A proline set within a helix is the landmark of this site on a recombinase family protein from Enterobacterales. Around it lie methionines, an isoleucine and other nonpolar side chains, with polar and charged groups at the margins. The binder is a helical miniprotein of 68 residues. Every structure and outcome here comes from computational prediction, not from binding measurements.

Target sequence: MKKCFIYHRVSSECQLAGTGIQRQADNLQAYVERTNLLAEMEDPEATIISDKGISAFKTNQNNLSIGELGRWMEQVRECMWDGSALVLESIDRFSRQNPFTVVAYLSELVNHNITIHDVSLNMLINRTNSAMLPIVTMSAQRAYEESKIKSDRIRDGWRRKRENAFNNGTIVTNKRPQWIDVQDDKYVLNDKVAIVREIFRLYQTGIGTPTIAKVLNAKGDEWLFESGRLWRGESVHKILKNKRVTGTIFISEIIRDYNSTSNPVEQKTYEMDVYPIAIPKEEFDLVQQLMKTRRPNNGRITTK

Starting binder: QLTYREYLQKLAQLFQKMFPGSSGASRKDLEDFFDSPEVRELFKDDPDEYDLFKDNFFDLFDRFYPNR

Predicted starting complex, target first:
Amino acid sequence: MKKCFIYHRVSSECQLAGTGIQRQADNLQAYVERTNLLAEMEDPEATIISDKGISAFKTNQNNLSIGELGRWMEQVRECMWDGSALVLESIDRFSRQNPFTVVAYLSELVNHNITIHDVSLNMLINRTNSAMLPIVTMSAQRAYEESKIKSDRIRDGWRRKRENAFNNGTIVTNKRPQWIDVQDDKYVLNDKVAIVREIFRLYQTGIGTPTIAKVLNAKGDEWLFESGRLWRGESVHKILKNKRVTGTIFISEIIRDYNSTSNPVEQKTYEMDVYPIAIPKEEFDLVQQLMKTRRPNNGRITTK
Amino acid sequence: QLTYREYLQKLAQLFQKMFPGSSGASRKDLEDFFDSPEVRELFKDDPDEYDLFKDNFFDLFDRFYPNR
């Protein structure tokens, strides 16, 4: 039977919003009307295929392991739909995580005389122009391959920056801590390192961060950072927690999903020993442990 | 700079213009397509994307038509 089929794939994000499904449906319906596709069909109405559709035939039976698309594919294999059309917004809606599965399905459809309409590319694929099938299928790969390629380029770029910083001590970033200056294209300690060291020393004597702030503020302006802002417990606490005092720099890599519906951020952070050392790592680690043991019930000192 | 989707759309448009009703483009014909001035102009500012699109295309082509 020669019939027009419209494929909708529902993501959990689109289901929550609701508007993504309707926008996809409106675009596909407009395409079918614009191309007058139903005039070529024996059925004057398009049939909707949906994996988690608004379309009625979602069964409550969990025995349907293949979904609506899989069941339709079996009908195609039984030659039920010779000469029919499958309309979809983009091939990546057909199988988003298995590009090689997409290859198998698309080849099978074309061999059973199904015409595939990819609306996003504004093109069709049939037996007579099947050489276009690789181009259409590349949309199914875009999220995976583009993300992987961009991640590899970013990783290689940061690897080169790390190697240059390690080998040459060169500046990796314009951001620097208040106790670090740049001199002759290298990071050096400045006079404000004494403030950092005093904060760590005082904390180890058992006094809390609000008291340390009072002590520093009483010592005069040379015990303030360049901004001139007075110390508070929070700003002292930030210094105590700042791993950059051990010479560490952080470089972040962001991996993005380019499948348009979201802006997911997968972030990897690389740690490098680039700054001169203000506080030895062992002392920093000791202070972190002290901060854990003092927190719940005040600034009371816990010995041993 | 074009996104992956924008490159793909423009590539597909060029393909349709150059093979309008192709009944069986050979691998050679498709290699010539990627080497054409039109495709090279599309990717002139991003040769890494050109290589990635070409490599992906022929990987898929070889899967669809393994006897070529």
């Amino acid at each position: 039977m020669k019939k027009c089929f419209i494929y909708h794939r529902v993501s959990s994000e689109c289901q929550l919003a609701g508007t993504g499904i309707q926008r996809q449906a409106d675009n596909l319906q407009a395409y079918v009307e614009r191309t007058n596709l139903l005039a070529e069909m024996e059925d004057p109405e398009a049939t909707i295929i949906s994996d988690k559709g608004i379309s009625a035939f979602k069964t409550n039976q969990n025995n349907l392991s293949i979904g609506e698309l899989g069941r339709w594919m079996e009908q195609v294999r039984e030659c039920m739909w010779d000469g029919s059309a499958l309309v979809l917004e983009s091939i990546d809606r057909f199988s988003r995580q298995n590009p090689f599965t997409v290859v198998a399905y698309l080849s099978e459809l074309v061999n059973h005389n199904i015409t595939i309409h990819d609306v996003s590319l504004n093109m069709l694929i049939n037996r007579t122009n099947s050489a276009m099938l690789p181009i259409v299928t590349m949309s199914a790969q875009r999220a995976y391959e583009e993300s992987k390629i961009k991640s590899d380029r970013i990783r290689d770029g940061w690897r080169r920056k790390r190697e240059n910083a390690f080998n040459n001590g060169t500046i990796v970033t314009n951001k620097r801590p208040q106790w670090i200056d740049v001199q002759d294209d290298k990071y050096v300690l400045n006079d404000k390192v004494a403030i950092v060291r005093e904060i760590f020393r005082l904390y180890q004597t058992g006094i809390g961060t609000p008291t340390i702030a009072k002590v520093l503020n009483a010592k005069g302006d040379e015990w303030l950072f360049e901004s001139g802002r007075l110390w508070r417990g929070e700003s002292v606490h930030k210094i105590l927690k700042n791993k950059r005092v051990t010479g560490t720099i952080f470089i972040s890599e962001i991996i993005r999903d380019y499948n348009s519906t979201s802006n997911p951020v997968e972030q990897k952070t690389y740690e490098m020993d680039v700054y001169p050392i203000a506080i030895p790592k062992e002392e920093f680690d000791l202070v972190q442990q002290l901060m854990k043991t003092r927190r719940p019930n005040n600034g009371r000192i816990t010995t041993k | 700079q074009l996104t992956y989707r924008e490159y793909l759309q423009k590539l597909a448009q060029l393909f349709q213009k150059m093979f309008p009703g192709s009944s069986g483009a050979s691998r050679k014909d498709l290699e010539d397509f990627f080497d054409s001035p039109e495709v090279r102009e599309l990717f002139k500012d991003d040769p890494d994307e050109y290589d990635l699109f070409k490599d992906n295309f022929f990987d898929l082509f070889d899967r669809f038509y393994p006897n070529r």

The binder meets the target mainly through helices 1 and 4. Each mutant is made from the working design, the best so far, and compared with it. Mutations are always in the binder.

Changing aspartate 48 to tryptophan and leucine 60 to serine gives a mutant that scores below the working design. Both lie in helix 4. Asp48 only grazes target Arg153, whereas Leu60 rests on target Pro134, Thr137 and Met138. The mutant cannot be placed reliably, but a small, polar serine would plausibly leave that patch uncovered.

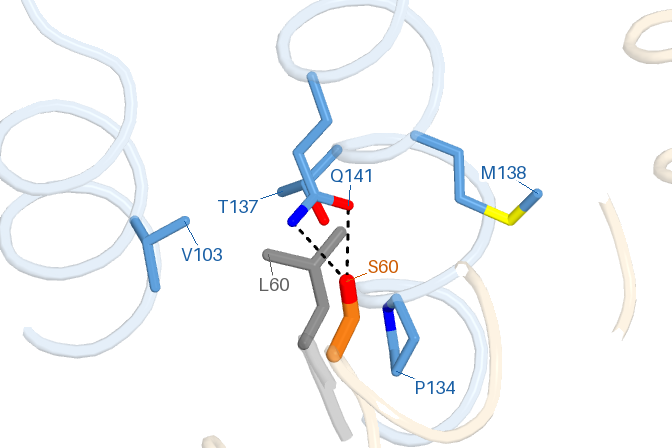
Leucine 60 to serine near target Pro134, Thr137 and Met138, with the old side chain gray, the new one orange and target residues blue. Throughout, dashed lines are the polar contacts of just the one model drawn; the text counts only contacts that most of the models share.

With phenylalanine 57 to methionine and phenylalanine 61 to tyrosine, predicted binding is weaker. Both original rings, in helix 4, lie against target Pro134, and Phe57 also covers target Ile135. No dependable complex emerges, so either the lost ring or the added hydroxyl could be responsible.

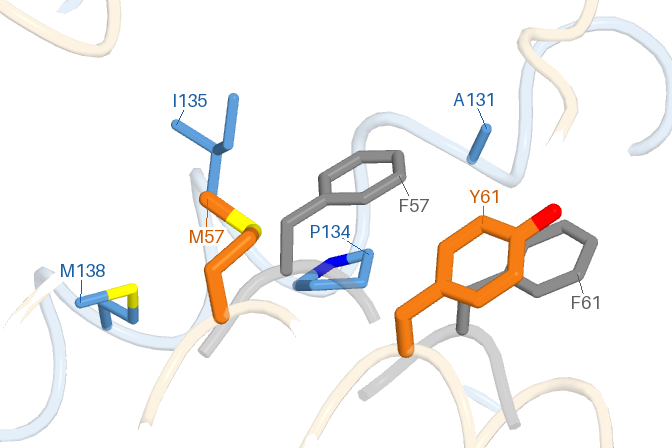
Phenylalanine 57 to methionine and phenylalanine 61 to tyrosine beside target Pro134 and Ile135.

The mutant combining arginine 5 to tryptophan with glutamate 49 to tryptophan is expected to be a weaker binder. It removes a positive charge in helix 1 near target Arg142, but also the salt bridge from helix 4 to target Arg153. Its placement is uncertain; the lost bridge or the added bulk may outweigh any relief from repulsion.

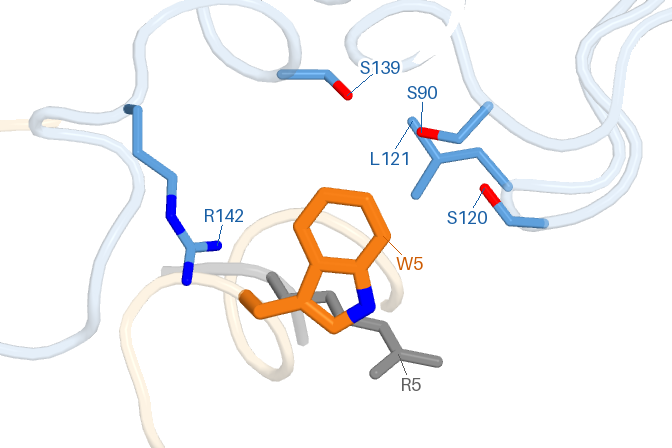
Arginine 5 to tryptophan near target Ser120, Leu121 and Arg142.

Leucine 8 to tyrosine, with aspartate 48 to tyrosine, is predicted to bind more weakly. Leu8, in helix 1, nestles among target Leu121, Met138 and Ser139, where a long ring may not fit. Without a trustworthy model of the complex, the peripheral mutation at 48 cannot be excluded as the cause.

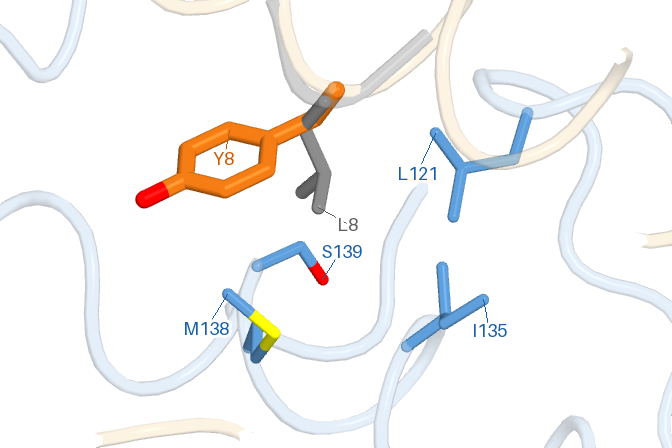
Leucine 8 to tyrosine, overlaid on the earlier pose, among target Leu121, Ile135, Met138 and Ser139.

Phenylalanine 53 to tyrosine and tyrosine 65 to arginine together score below the working design. Phe53, in helix 4, touches target Met138. Tyr65, in the loop beyond, lies against target Ser130 and Ala131 and hydrogen bonds to both. The new arrangement is unresolved, though a flexible, charged arginine is probably a poor substitute for that ring.

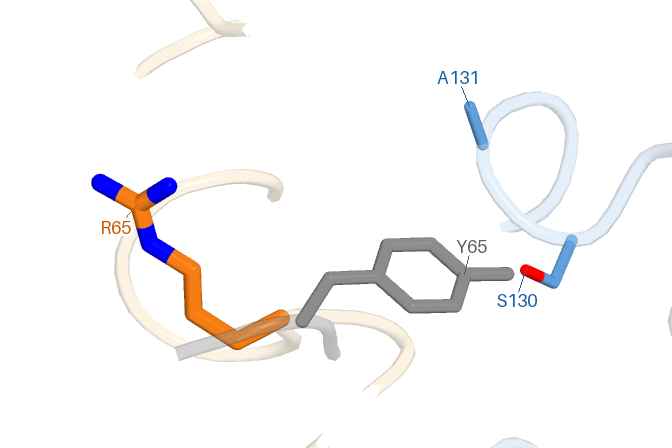
Tyrosine 65 to arginine beside target Ser130 and Ala131.

For phenylalanine 53 to tryptophan with phenylalanine 64 to threonine, predicted binding is weaker. Phe64, in helix 4, spans target Val103, Ser107, Leu133 and Pro134. Threonine seems too short to do so, while tryptophan may crowd target Met138. No reliable structure is available to distinguish these explanations.

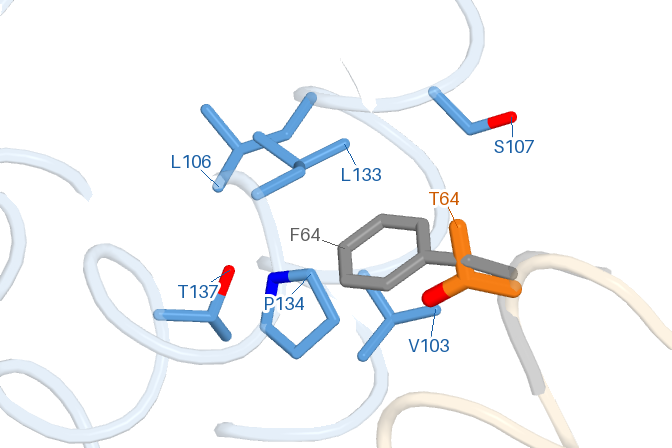
Phenylalanine 64 to threonine, overlaid on the earlier pose, near target Val103, Leu133 and Pro134.

Mutating phenylalanine 57 to tryptophan and leucine 60 to arginine yields what is expected to be a weaker binder. Its position on the target is unclear. The original side chains flank target Pro134, and this largely nonpolar surface may accommodate neither a bigger ring nor a charge.

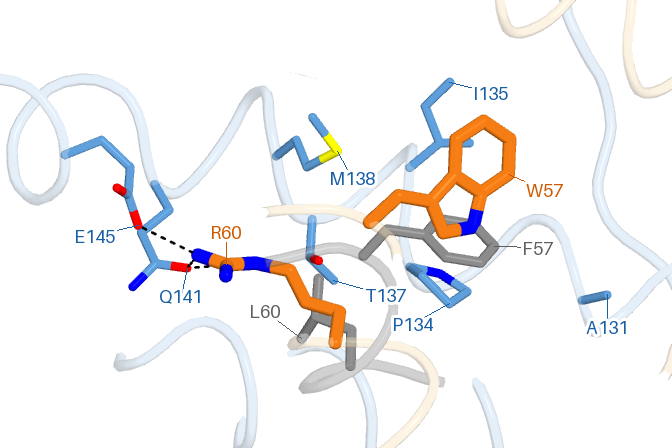
Phenylalanine 57 to tryptophan and leucine 60 to arginine around target Pro134, Ile135, Thr137 and Met138.

Phenylalanine 57 to tryptophan, now paired with leucine 60 to proline, also scores below the working design and has no well-defined fit. Proline lacks a backbone amide hydrogen and could distort helix 4, besides giving up leucine's reach. Because this mutant and the previous one share Trp57, neither isolates position 60.

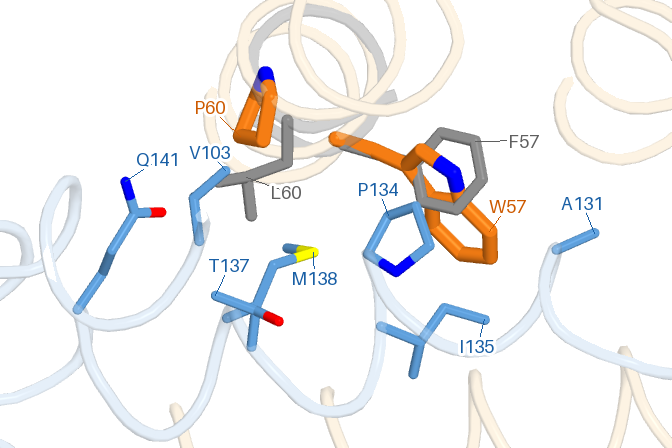
Phenylalanine 57 to tryptophan and leucine 60 to proline, overlaid on the earlier pose, near target Pro134 and Met138.

Arginine 5 to lysine with asparagine 56 to arginine is predicted to bind more tightly. Asn56, in helix 4, hardly reaches target Met138 and Gln141. Arg56 lays its long chain on Met138 and forms a salt bridge with target Glu145, although it approaches the like charge of target Arg142. Lys5 avoids that same arginine and brushes target Ser120. Either mutation could help, and both enter the working design.

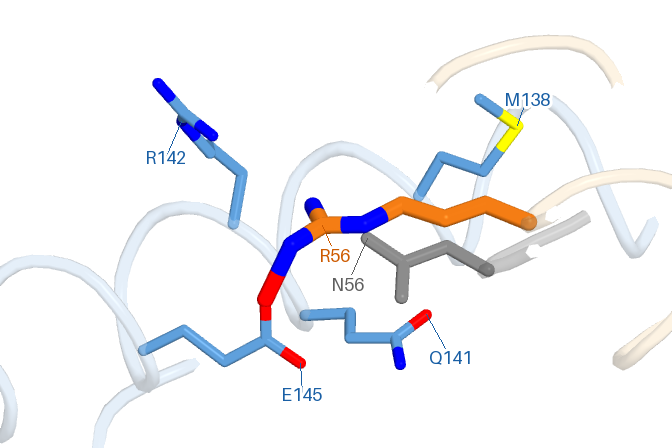
Asparagine 56 to arginine near target Met138, Arg142 and Glu145.

The mutant carrying phenylalanine 57 to tyrosine and tyrosine 65 to phenylalanine scores above the working design. Tyr57 keeps the ring against target Pro134 and Ile135 and adds a hydrogen bond to the backbone of target Ala131. Phe65 gives up hydrogen bonding to target Ser130 but lies against both Ser130 and Ala131. The hydroxyl may be more useful at 57 than at 65. Both mutations are kept.

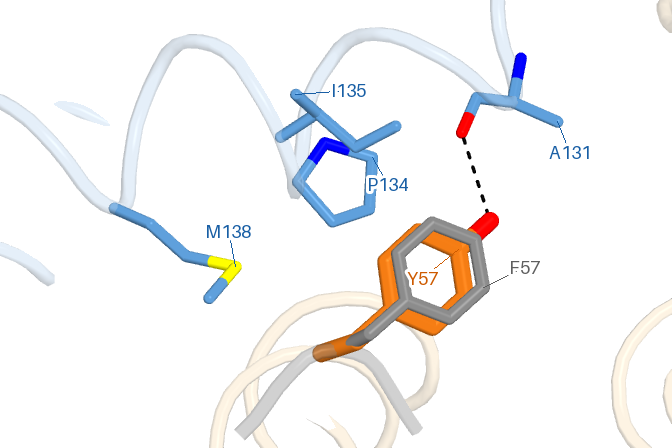
Phenylalanine 57 to tyrosine beside target Ala131, Pro134 and Ile135.

With leucine 8 to arginine and arginine 68 to isoleucine, predicted binding is weaker. Arg8 forms a salt bridge with target Asp92, but abandons leucine's packing on target Leu121, Met138 and Ser139. The binder shifts, and its Leu60 leaves target Thr137 and Met138. The terminal residue 68 makes little contact in either form. The new salt bridge apparently does not repay the lost packing.

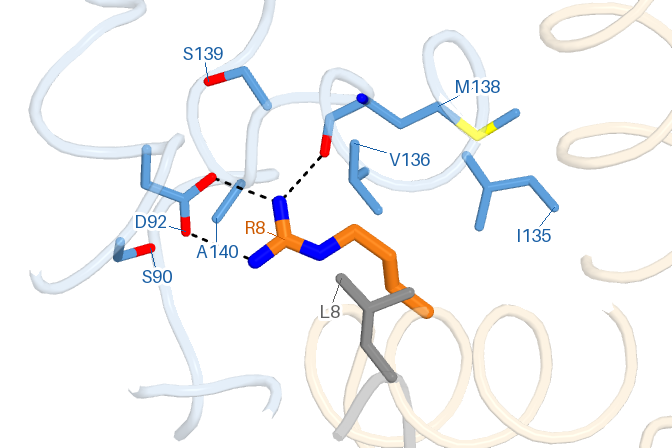
Leucine 8 to arginine near target Asp92, Ile135 and Met138.

Phenylalanine 15 to leucine plus serine 23 to glycine is expected to give a stronger binder. Leu15, in helix 1, retains the ring's contacts with target Ala131, Met132 and Ile135, and Gly23, in the following loop, preserves a backbone hydrogen bond with target Thr128. Binder Leu11 and Ala12 now reach target Ile135, and binder Gln16 hydrogen bonds to target Asn129, suggesting that smaller side chains let the helix settle closer. This becomes the working design.

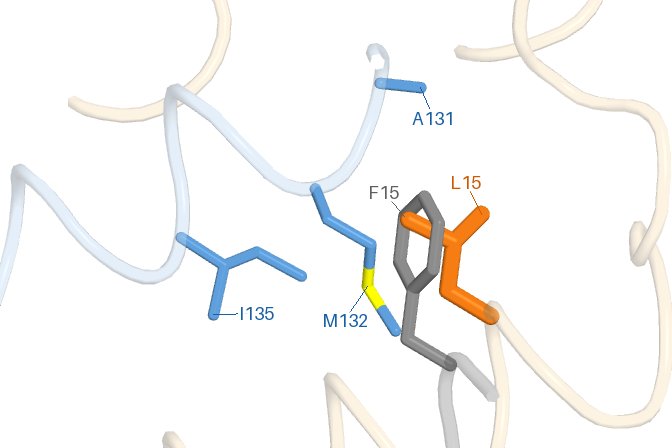
Phenylalanine 15 to leucine against target Ala131, Met132 and Ile135.

Glutamine 16 to tyrosine with serine 22 to phenylalanine scores far below the working design. Tyr16, in helix 1, touches target Leu124 but loses glutamine's hydrogen bond to target Asn129 and its contact with Met132. In the loop, Phe22 loses serine's backbone hydrogen bond with target Thr128. The binder is displaced, perhaps because this polar edge has little room for rings.

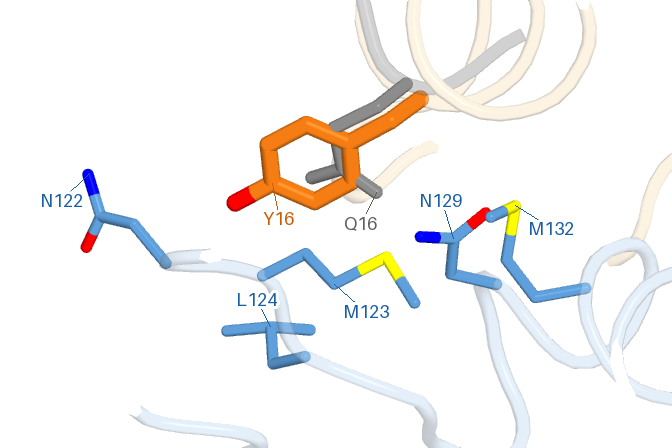
Glutamine 16 to tyrosine near target Leu124, Asn129 and Met132, with the old binder overlaid on the new pose.

The combination of lysine 5 to serine and phenylalanine 64 to isoleucine is predicted to bind more weakly. Ser5 makes no lasting contact. Ile64 still meets target Val103, Leu133 and Pro134 but no longer reaches Leu106 or Thr137, consistent with a pocket that prefers a broad ring. Binder Tyr4 and Gln16 also lose hydrogen bonds, so the cost may be shared.

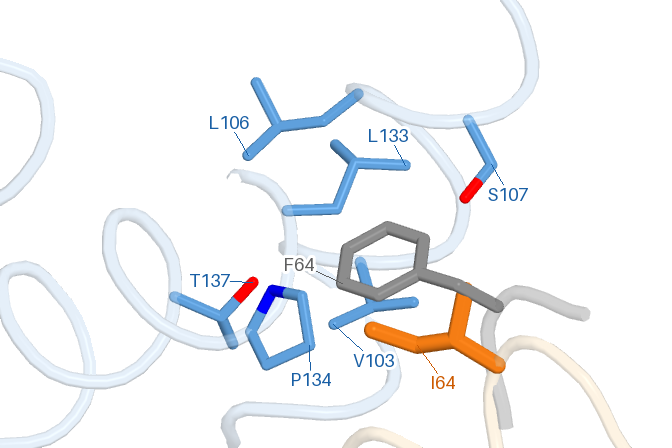
Phenylalanine 64 to isoleucine among target Val103, Leu106, Leu133, Pro134 and Thr137.

For alanine 12 to glycine with glycine 21 to aspartate, predicted binding is stronger. Gly12, in helix 1, loses most of alanine's contact with target Met123 and Ile135, and loop residue 21 only skims target Thr128 before and after. Binder Ser22 gains a hydrogen bond to the backbone of target Ala131, but some packing disappears elsewhere, and the contacts do not clearly explain the result. Both mutations are retained.

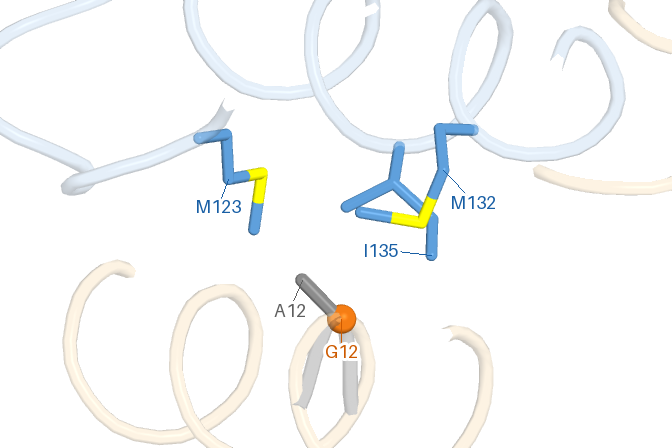
Alanine 12 to glycine near target Met123, Met132 and Ile135, with the old binder overlaid on the new pose.

This mutant is the best overall. It scores far above the starting binder, and its interface is predicted with confidence.

Final binder: QLTYKEYLQKLGQLLQKMFPDSGGASRKDLEDFFDSPEVRELFKDDPDEYDLFKDRYFDLFDRFFPNR

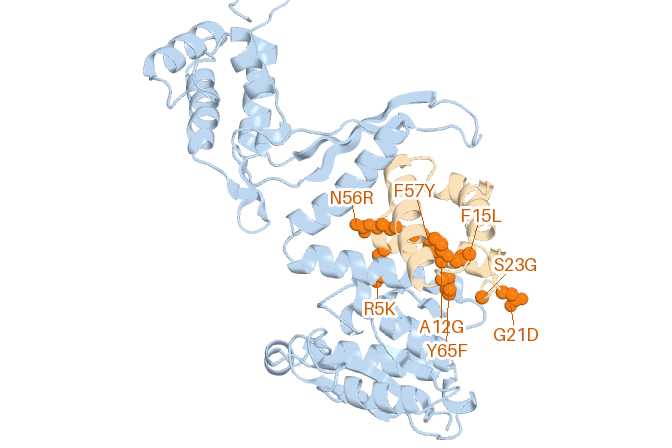
The whole final complex, with the target pale blue, the binder pale orange and side chains that differ from the start as orange spheres.

The predictions favor a binder that covers target Pro134, Ile135 and Met138 with closely fitted nonpolar groups: leucines at binder positions 8, 11, 15 and 60, and phenylalanine at 53. Tyrosine at 57 combines packing with a backbone hydrogen bond, phenylalanine at 64 fills the pocket by target Val103 and Leu106, and another at 65 rests on target Ser130. At the margins they favor binder Arg56 opposite target Glu145, hydrogen bonds from binder Tyr4, Gln9 and Gln16, and small residues at 22 and 23 whose backbone meets target Thr128.

They disfavor charge or extra bulk at binder position 8, polar residues or proline at 60, smaller side chains at 64, and rings at 16 and 22. Since every mutation comes with a partner, each preference remains an inference from pairs.